A histidine sits partway along a helix near the N-terminus of the gammaproteobacterial UPF0102 protein SPICUR_07695, offering a ring that can both stack and form hydrogen bonds. An aspartate and another histidine lie a turn before it, a glutamine and an arginine a turn after. This protein is the target, and the binder is a 118-residue nanobody. All structures and binding outcomes described here come from computation rather than measurement.

The target sequence is: MNETPRARGAAAEDHALHYLQREGLRLKTRNFRIRRGEIDLIMEDNGEIVFVEVRARQSSRFGDGIDSITVAKRRRLIAAARAWLQRQRDEPMTRFDVIAVEPNTHQVEWIRDAFHADD

The starting nanobody is: QVQLVQSGGGLVQAGGSLRLSCAASVRISSIFYMGWYRQAPGKQRELVADISRHDFTIYADSGKGRFTISRDNAKNTVYLQMNRLKPEDTAVYYCHAPLDYDLDNGAWGQGTQVTVSS

The two are predicted to dock like this:
Amino acid sequence: MNETPRARGAAAEDHALHYLQREGLRLKTRNFRIRRGEIDLIMEDNGEIVFVEVRARQSSRFGDGIDSITVAKRRRLIAAARAWLQRQRDEPMTRFDVIAVEPNTHQVEWIRDAFHADD
Amino acid sequence: QVQLVQSGGGLVQAGGSLRLSCAASVRISSIFYMGWYRQAPGKQRELVADISRHDFTIYADSGKGRFTISRDNAKNTVYLQMNRLKPEDTAVYYCHAPLDYDLDNGAWGQGTQVTVSS
Repeated sequence: MNETPRARGAAAEDHALHYLQREGLRLKTRNFRIRRGEIDLIMEDNGEIVFVEVRARQSSRFGDGIDSITVAKRRRLIAAARAWLQRQRDEPMTRFDVIAVEPNTHQVEWIRDAFHADD
Repeated sequence: QVQLVQSGGGLVQAGGSLRLSCAASVRISSIFYMGWYRQAPGKQRELVADISRHDFTIYADSGKGRFTISRDNAKNTVYLQMNRLKPEDTAVYYCHAPLDYDLDNGAWGQGTQVTVSS
């Protein structure tokens, strides 16, 4: 199977969303974009808003998940998160998570609190 | 609205096989995922297997290794192949397609009785 990078990204995103829903999280928004940033999934976990970055990578390298998110990528995520929060009526607790999906085995690694906006 | 029509099921001896079918009224290639659930008398409805529009699968432990979920986009149908059936697999089986990405909303099939005699 030789899917394009975009098709593999979409498949991984669908799988991550499904996985998180099975874990009890609720979808708020997917593929939220502004000019300078984007967030793959925005979820709710018992009242906490979870901004999720989805990666389609080998599971054996998930230990590098936090370190592999560049400063530029973190800034883009934070910018989009702030824009999304400005549209909300409340001030919820928030966090940033990373989901890595192995496309051949469908294995998921879920890294909770992968980074903070002040980092 | 998505309508799901199930077929298959019935009575089978332990060790036997059945294939359940679930035909959708819309293109299944556009449906986020479809799945099979089951409910035995006095029990909660539980997941059996899910398949995404990209063929990613999730299997519950109870049928892992014995059950296979698949889909046929040309027929707008999702299948559950159940092999080496056990009396514990006796239940009403339901197919499900969420509305958009809302797991708590969506279409359910009418239900199909599967009875496995020992």

Residues are numbered sequentially along each chain, without an antibody numbering scheme. Every candidate carries one edit to the nanobody and is compared with the working design, the best obtained up to that point. Initially this is the starting nanobody, which cannot be placed on the target with confidence.

The first candidate, T57A, removes the hydroxyl and a methyl from Thr57 in CDR2, a residue with no assignable contacts. Relative to the working design, the edit is predicted to make the interaction neither stronger nor weaker. The placement remains uncertain, so little can be inferred, and threonine stays.

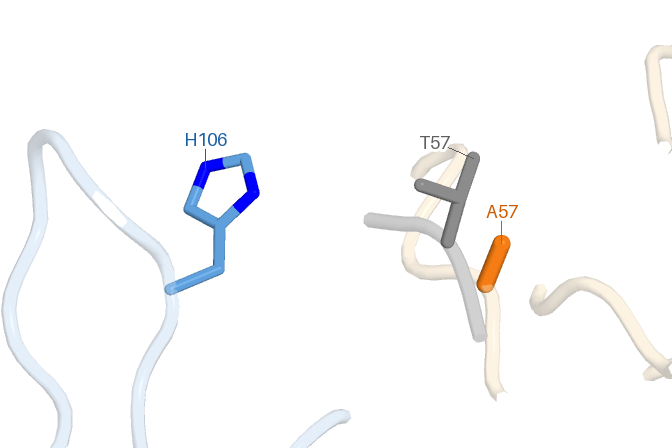
T57A near target His106, with the old side chain in gray, the new one in orange and target residues in blue. Only one of the repeated predictions is pictured each time, with dashes for its possible hydrogen bonds; the text counts only contacts that most of the models share.

R53N exchanges Arg53 of CDR2, whose partners are likewise unknown, for a shorter, neutral amide. The variant is expected to bind less well and is dropped. Charge or reach may matter here, but neither version yields a reliable complex to explain the difference.

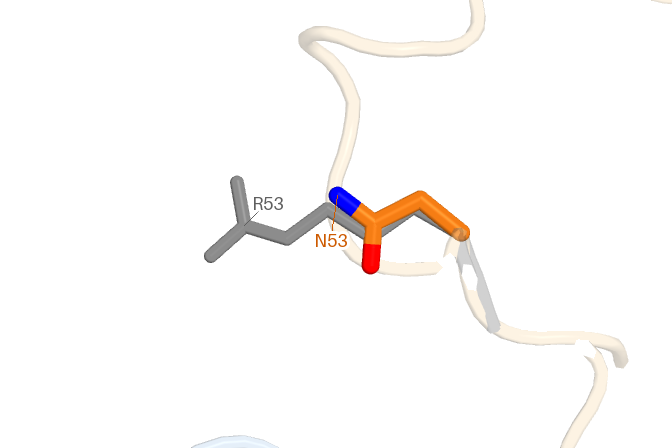
R53N, with the old binder laid onto the new pose and no target residue close enough to be drawn.

F56Y adds a hydroxyl to Phe56, another CDR2 residue without established contacts. Predicted affinity is higher, and this candidate becomes the working design. A credible complex now emerges, with Tyr56 lying against Ala11 and His15 of the target helix and against the target's Val101, Pro103 and His106. A ring with a polar tip plausibly suits this mix of nonpolar side chains and histidines, although no specific hydrogen bond accounts for the gain.

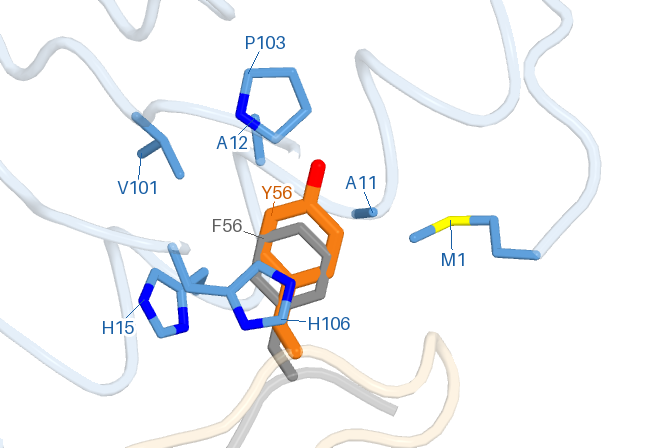
F56Y among target Ala11, Ala12, His15, Val101, Pro103 and His106.

In CDR3, Tyr101 rests against target Leu17, Leu27 and Arg30, hydrogen bonds to Arg30, and makes a backbone hydrogen bond to Gln21. Y101R puts a flexible cation in its place. The edit weakens the modelled interaction and is set aside. The binder's position becomes uncertain, perhaps because arginine covers the leucines poorly and brings a positive charge toward Arg30.

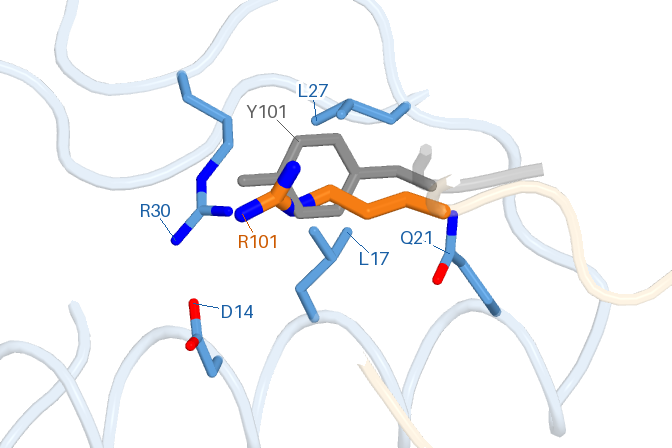
Y101R with target Asp14, Leu17, Gln21, Leu27 and Arg30.

D50H replaces the binder's Asp50 in CDR2, which touches and hydrogen bonds to target His18 and forms a salt bridge with Arg22. The variant is dropped, with much poorer predicted binding. No dependable arrangement is found. Histidine is bulkier and lacks the negative charge, so it probably cannot serve both partners as the carboxylate does.

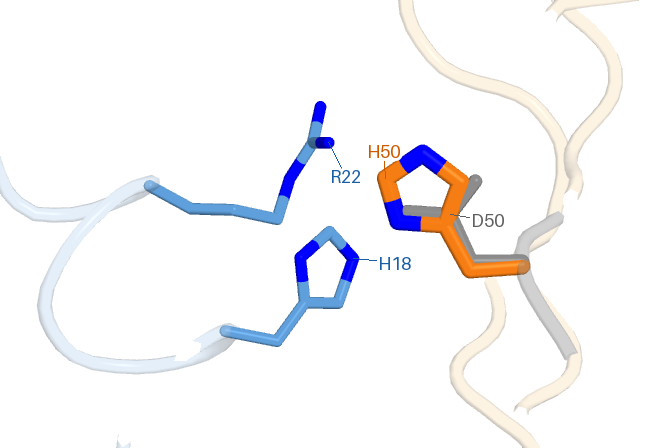
D50H laid onto the earlier design's pose, beside target His18 and Arg22.

Tyr33 in CDR1 hydrogen bonds to target His15 and leans against His18. Y33G removes its side chain entirely. Computed affinity falls far below that of the working design, and the complex is no longer well defined. The lost histidine contacts are a likely cause, and glycine may also loosen the loop.

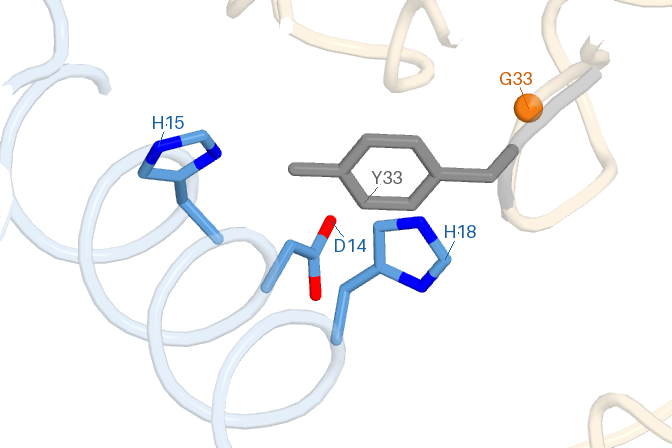
Y33G laid onto the earlier design's pose, near target Asp14, His15 and His18.

Y33F keeps the ring that meets His18 and removes only the hydroxyl available to bond with His15. The predicted interaction is weaker, so tyrosine is retained. This candidate also lacks a trustworthy placement, suggesting that the hydroxyl helps to locate the binder on the helix.

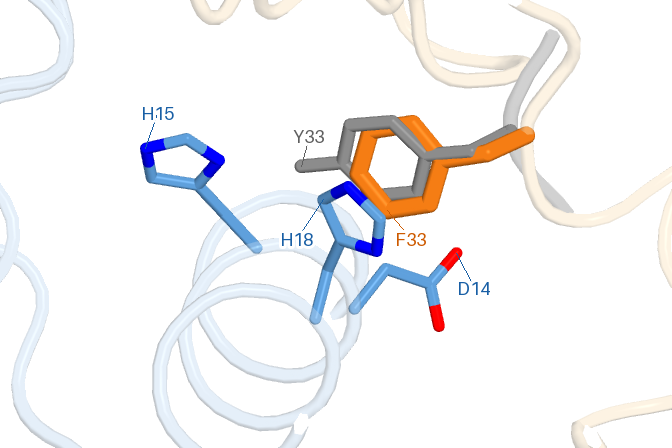
Y33F near target Asp14, His15 and His18.

Y56N substitutes a small amide for the CDR2 ring that spans target Ala11, His15, Val101, Pro103 and His106. This variant is expected to bind far worse and is discarded. Its docking is unresolved. Asparagine is presumably too short to cover the patch, so polarity seems useful here only when it comes with a broad ring.

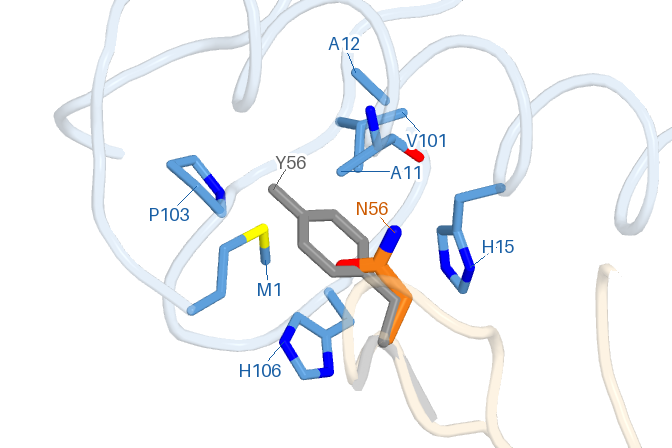
Y56N laid onto the earlier design's pose, among target Ala11, Ala12, His15, Val101, Pro103 and His106.

Y33W places a larger aromatic where the binder's Tyr33 engages His15 and His18. Predicted affinity is much lower than for the working design, and no convincing complex forms. The indole may be too wide for the space, and its NH cannot occupy the position of the tyrosine hydroxyl.

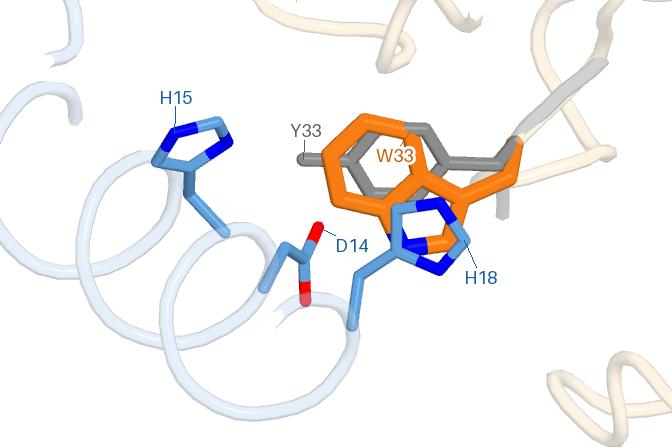
Y33W laid onto the earlier design's pose, near target Asp14, His15 and His18.

Y101F takes the hydroxyl from the CDR3 tyrosine that contacts target Leu17, Leu27, Gln21 and Arg30. The edit makes the computed interaction weaker and is not adopted. Phe101 only grazes Gln21, and the contacts with the leucines and Arg30 disappear. The hydrogen bond to Arg30 may be what holds the ring over that surface.

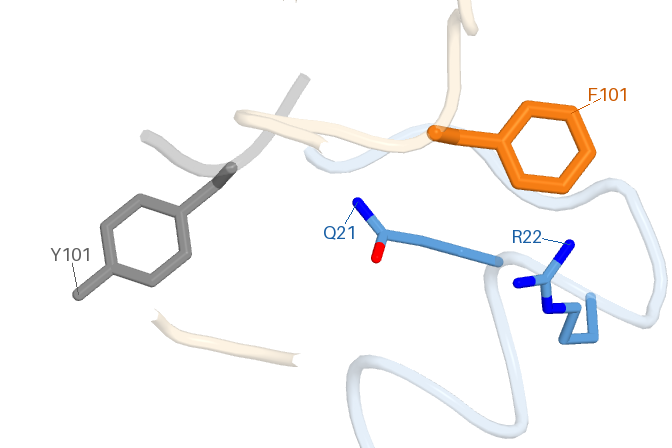
Y101F, with the old binder laid onto the new pose, near target Gln21 and Arg22.

Leu103 of CDR3 lies against target His18 and Gln21, and L103I moves its branch point closer to the backbone. The variant is predicted to bind better and is kept as the working design. Ile103 contacts Gln21 and Arg22, further along the helix, while the binder's Tyr101 loses touch with Leu27. Isoleucine may fit the aliphatic stems of Gln21 and Arg22 more snugly, though the contacts alone do not explain why the exchange is favorable.

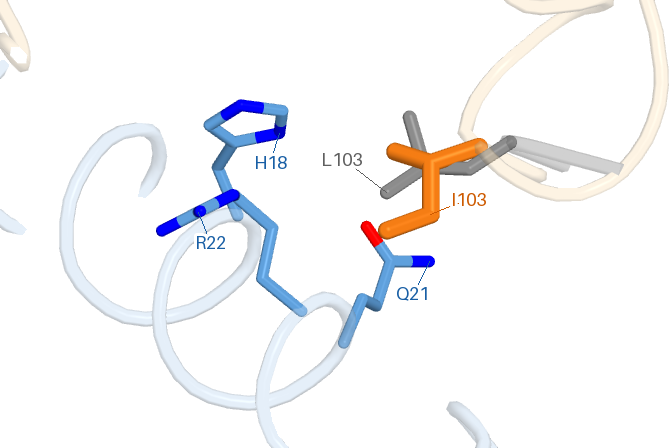
L103I beside target His18, Gln21 and Arg22.

Y101R is next applied to this new working design, in which Tyr101 touches Leu17 and Arg30 and retains its hydrogen bonds to Gln21 and Arg30. Modelled affinity is lower, and tyrosine stays. Arg101 preserves the backbone bond to Gln21 but sits close to the like charge of Arg30, and the binder's Ile103 comes away from Gln21. Repulsion and the loss of the ring probably both contribute.

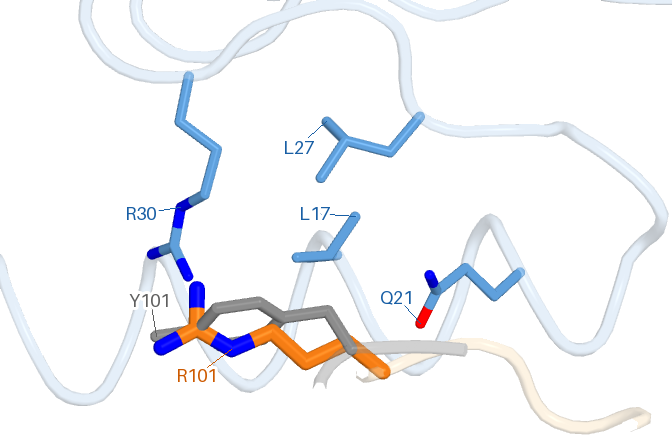
Y101R with target Leu17, Gln21, Leu27 and Arg30.

His54 in CDR2 nestles against target Ala11 and Asp14 and hydrogen bonds to the latter. H54W enlarges its ring system. Relative to the working design, the predicted interaction is far weaker, and the edit is rejected. The binder has no clear placement, possibly because an indole cannot approach the helix closely enough to reproduce the bond.

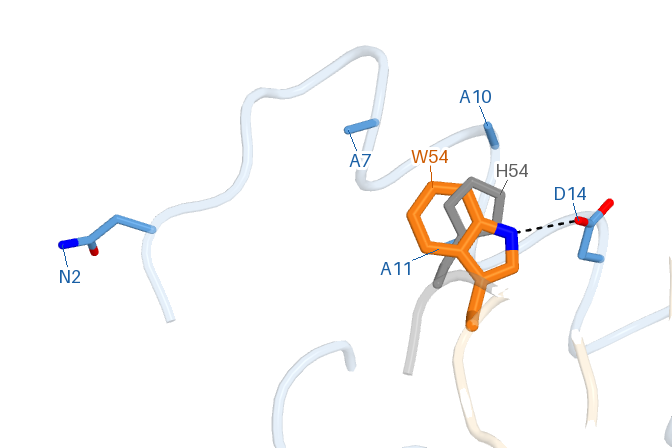
H54W near target Asn2, Ala7, Ala10, Ala11 and Asp14.

H54L gives the same neighbor of Ala11 and Asp14 a nonpolar side chain of roughly similar size. This variant is also dropped, as its expected binding is much worse. The complex is again indeterminate. Leucine offers the carboxylate no hydrogen bond, so the two substitutions together suggest a need for both compactness and polarity.

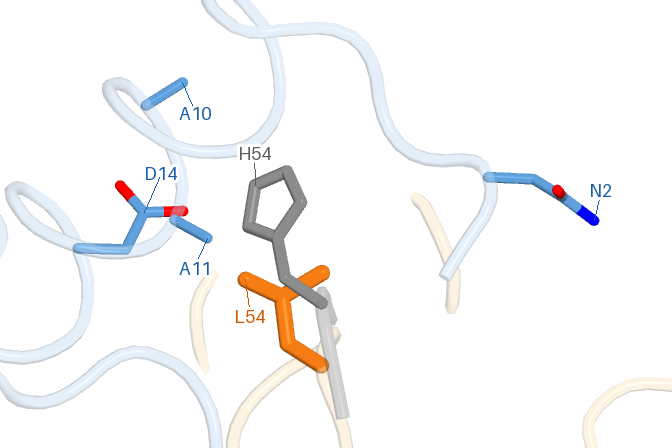
H54L near target Asn2, Ala10, Ala11 and Asp14.

I103A trims the CDR3 isoleucine that contacts target Gln21 and Arg22 to a methyl group. Predicted affinity drops sharply, and isoleucine remains. The variant cannot be positioned reliably. Leucine and isoleucine both reach the helix from here, whereas alanine probably leaves a gap.

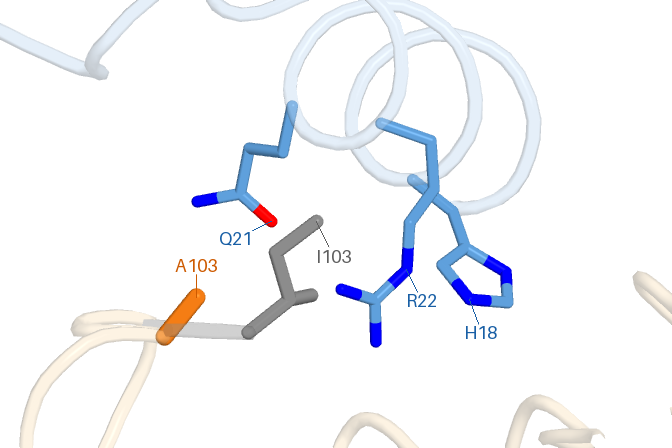
I103A beside target His18, Gln21 and Arg22.

Phe32 in CDR1 covers target Asp14, Leu17 and His18. F32V substitutes a smaller, branched hydrophobe. The edit greatly weakens the modelled interaction and is not carried forward. No secure binding arrangement survives, which suggests that hydrophobicity is insufficient without the reach to span adjacent helical turns.

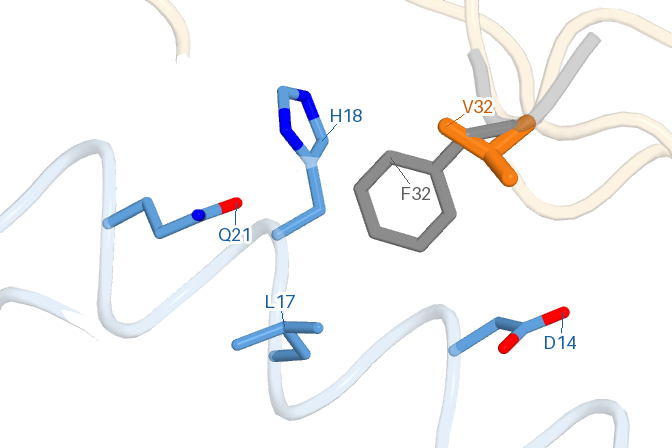
F32V near target Asp14, Leu17, His18 and Gln21.

Y33A reduces the binder's Tyr33, which now lies against both His15 and His18 and hydrogen bonds to His15, to a methyl group. The variant is predicted to bind worse and is dropped. Ala33 still touches His18, and the binder's Ile103 gains a backbone hydrogen bond to Gln21, but position 33 no longer engages His15. The penalty is milder than with glycine or tryptophan, although those were tested before L103I. What all the replacements lack is the hydroxyl, which points to its bond with His15 as important.

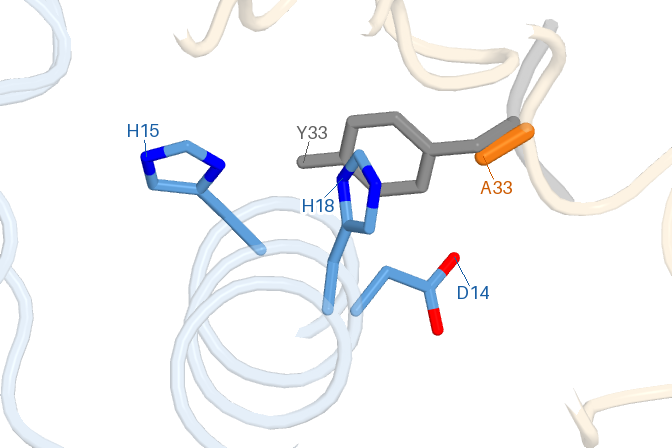
Y33A near target Asp14, His15 and His18.

Pro98 in CDR3 has no consistent contact with the target, and P98Q replaces it with a longer, polar residue. Computed affinity is far higher, making this candidate the working design. Gln98 hydrogen bonds to target Gln21, and the binder's Arg53 is no longer close to the like charge of target Arg30. The pairing of amides and the relieved repulsion may both help, as may freeing the backbone from proline, but their effects cannot be separated.

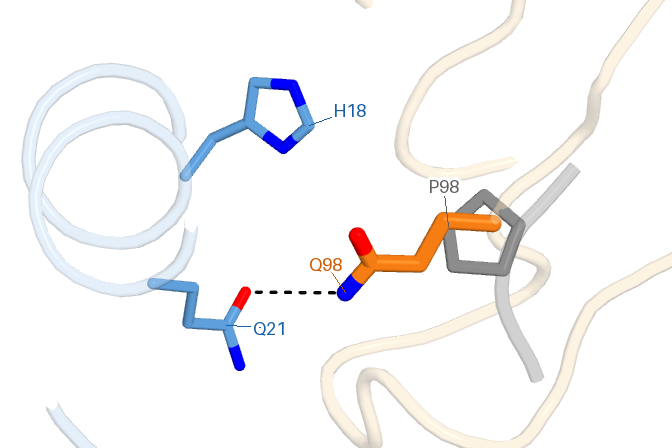
P98Q beside target His18 and Gln21.

F32N puts a small amide in place of the CDR1 ring that lies across Asp14, Leu17 and His18. The predicted interaction becomes much weaker, and phenylalanine is retained. Asn32 finds no lasting partner, and the surrounding contacts shift. The binder's Tyr33 leaves His15 and bonds to the backbone of Asp14, its Asp50 and Ile58 settle against His18, and its His54 loses contact with Ala10. As with valine, the missing ring surface seems the likeliest cause, and the rearrangement does not compensate.

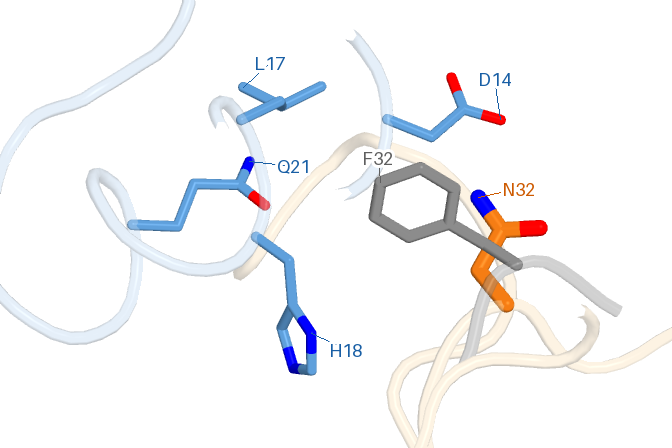
F32N near target Asp14, Leu17, His18 and Gln21.

The best design overall carries F56Y, L103I and P98Q. It has a confidently modelled interface and is predicted to bind far better than the starting nanobody.

Its sequence is: QVQLVQSGGGLVQAGGSLRLSCAASVRISSIFYMGWYRQAPGKQRELVADISRHDYTIYADSGKGRFTISRDNAKNTVYLQMNRLKPEDTAVYYCHAQLDYDIDNGAWGQGTQVTVSS

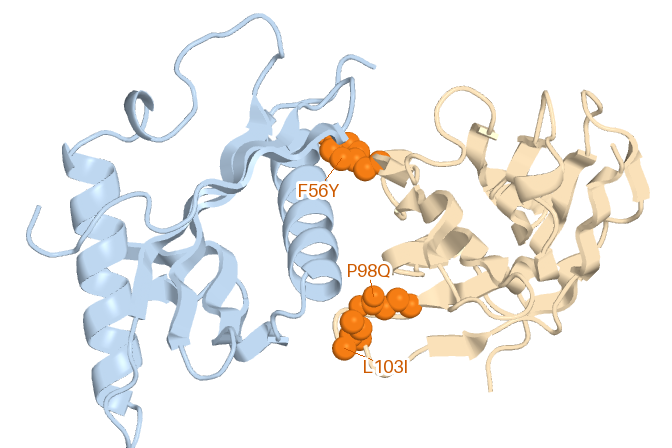
The final complex, with the target in pale blue, the binder in pale orange and side chains that differ from the start as orange spheres.

The predictions favor a binder that follows the target helix from Ala10 to Arg22 and surrounds His18. At the center, they favor a broad hydrophobic ring at binder position 32 over Asp14, Leu17 and His18, a tyrosine at 33 that bonds to His15, and a carboxylate at 50 that bonds to His18. Toward the start of the helix, a compact histidine at 54 pairs with Asp14, and tyrosine at 56 bridges to the target's Val101, Pro103 and His106. Arginine is preferred at 53, where it forms a salt bridge with Asp14 in the final model.

In CDR3, the predictions favor glutamine at 98 and isoleucine at 103, both meeting target Gln21, and tyrosine at 101 against Leu17 and Arg30. The binder's framework residues Tyr37 and Leu47 meet Arg22, its Ile58 meets His15 and its Thr57 bonds to His106, although the value of these contacts is not established. The changes predicted to be harmful are shrinking the side chains at 32, 33, 56 or 103, removing the tyrosine hydroxyls at 33, 56 or 101, placing tryptophan at 33 or 54, giving up the hydrogen bonding at 54 or the acid at 50, and bringing a positive charge up to target Arg30.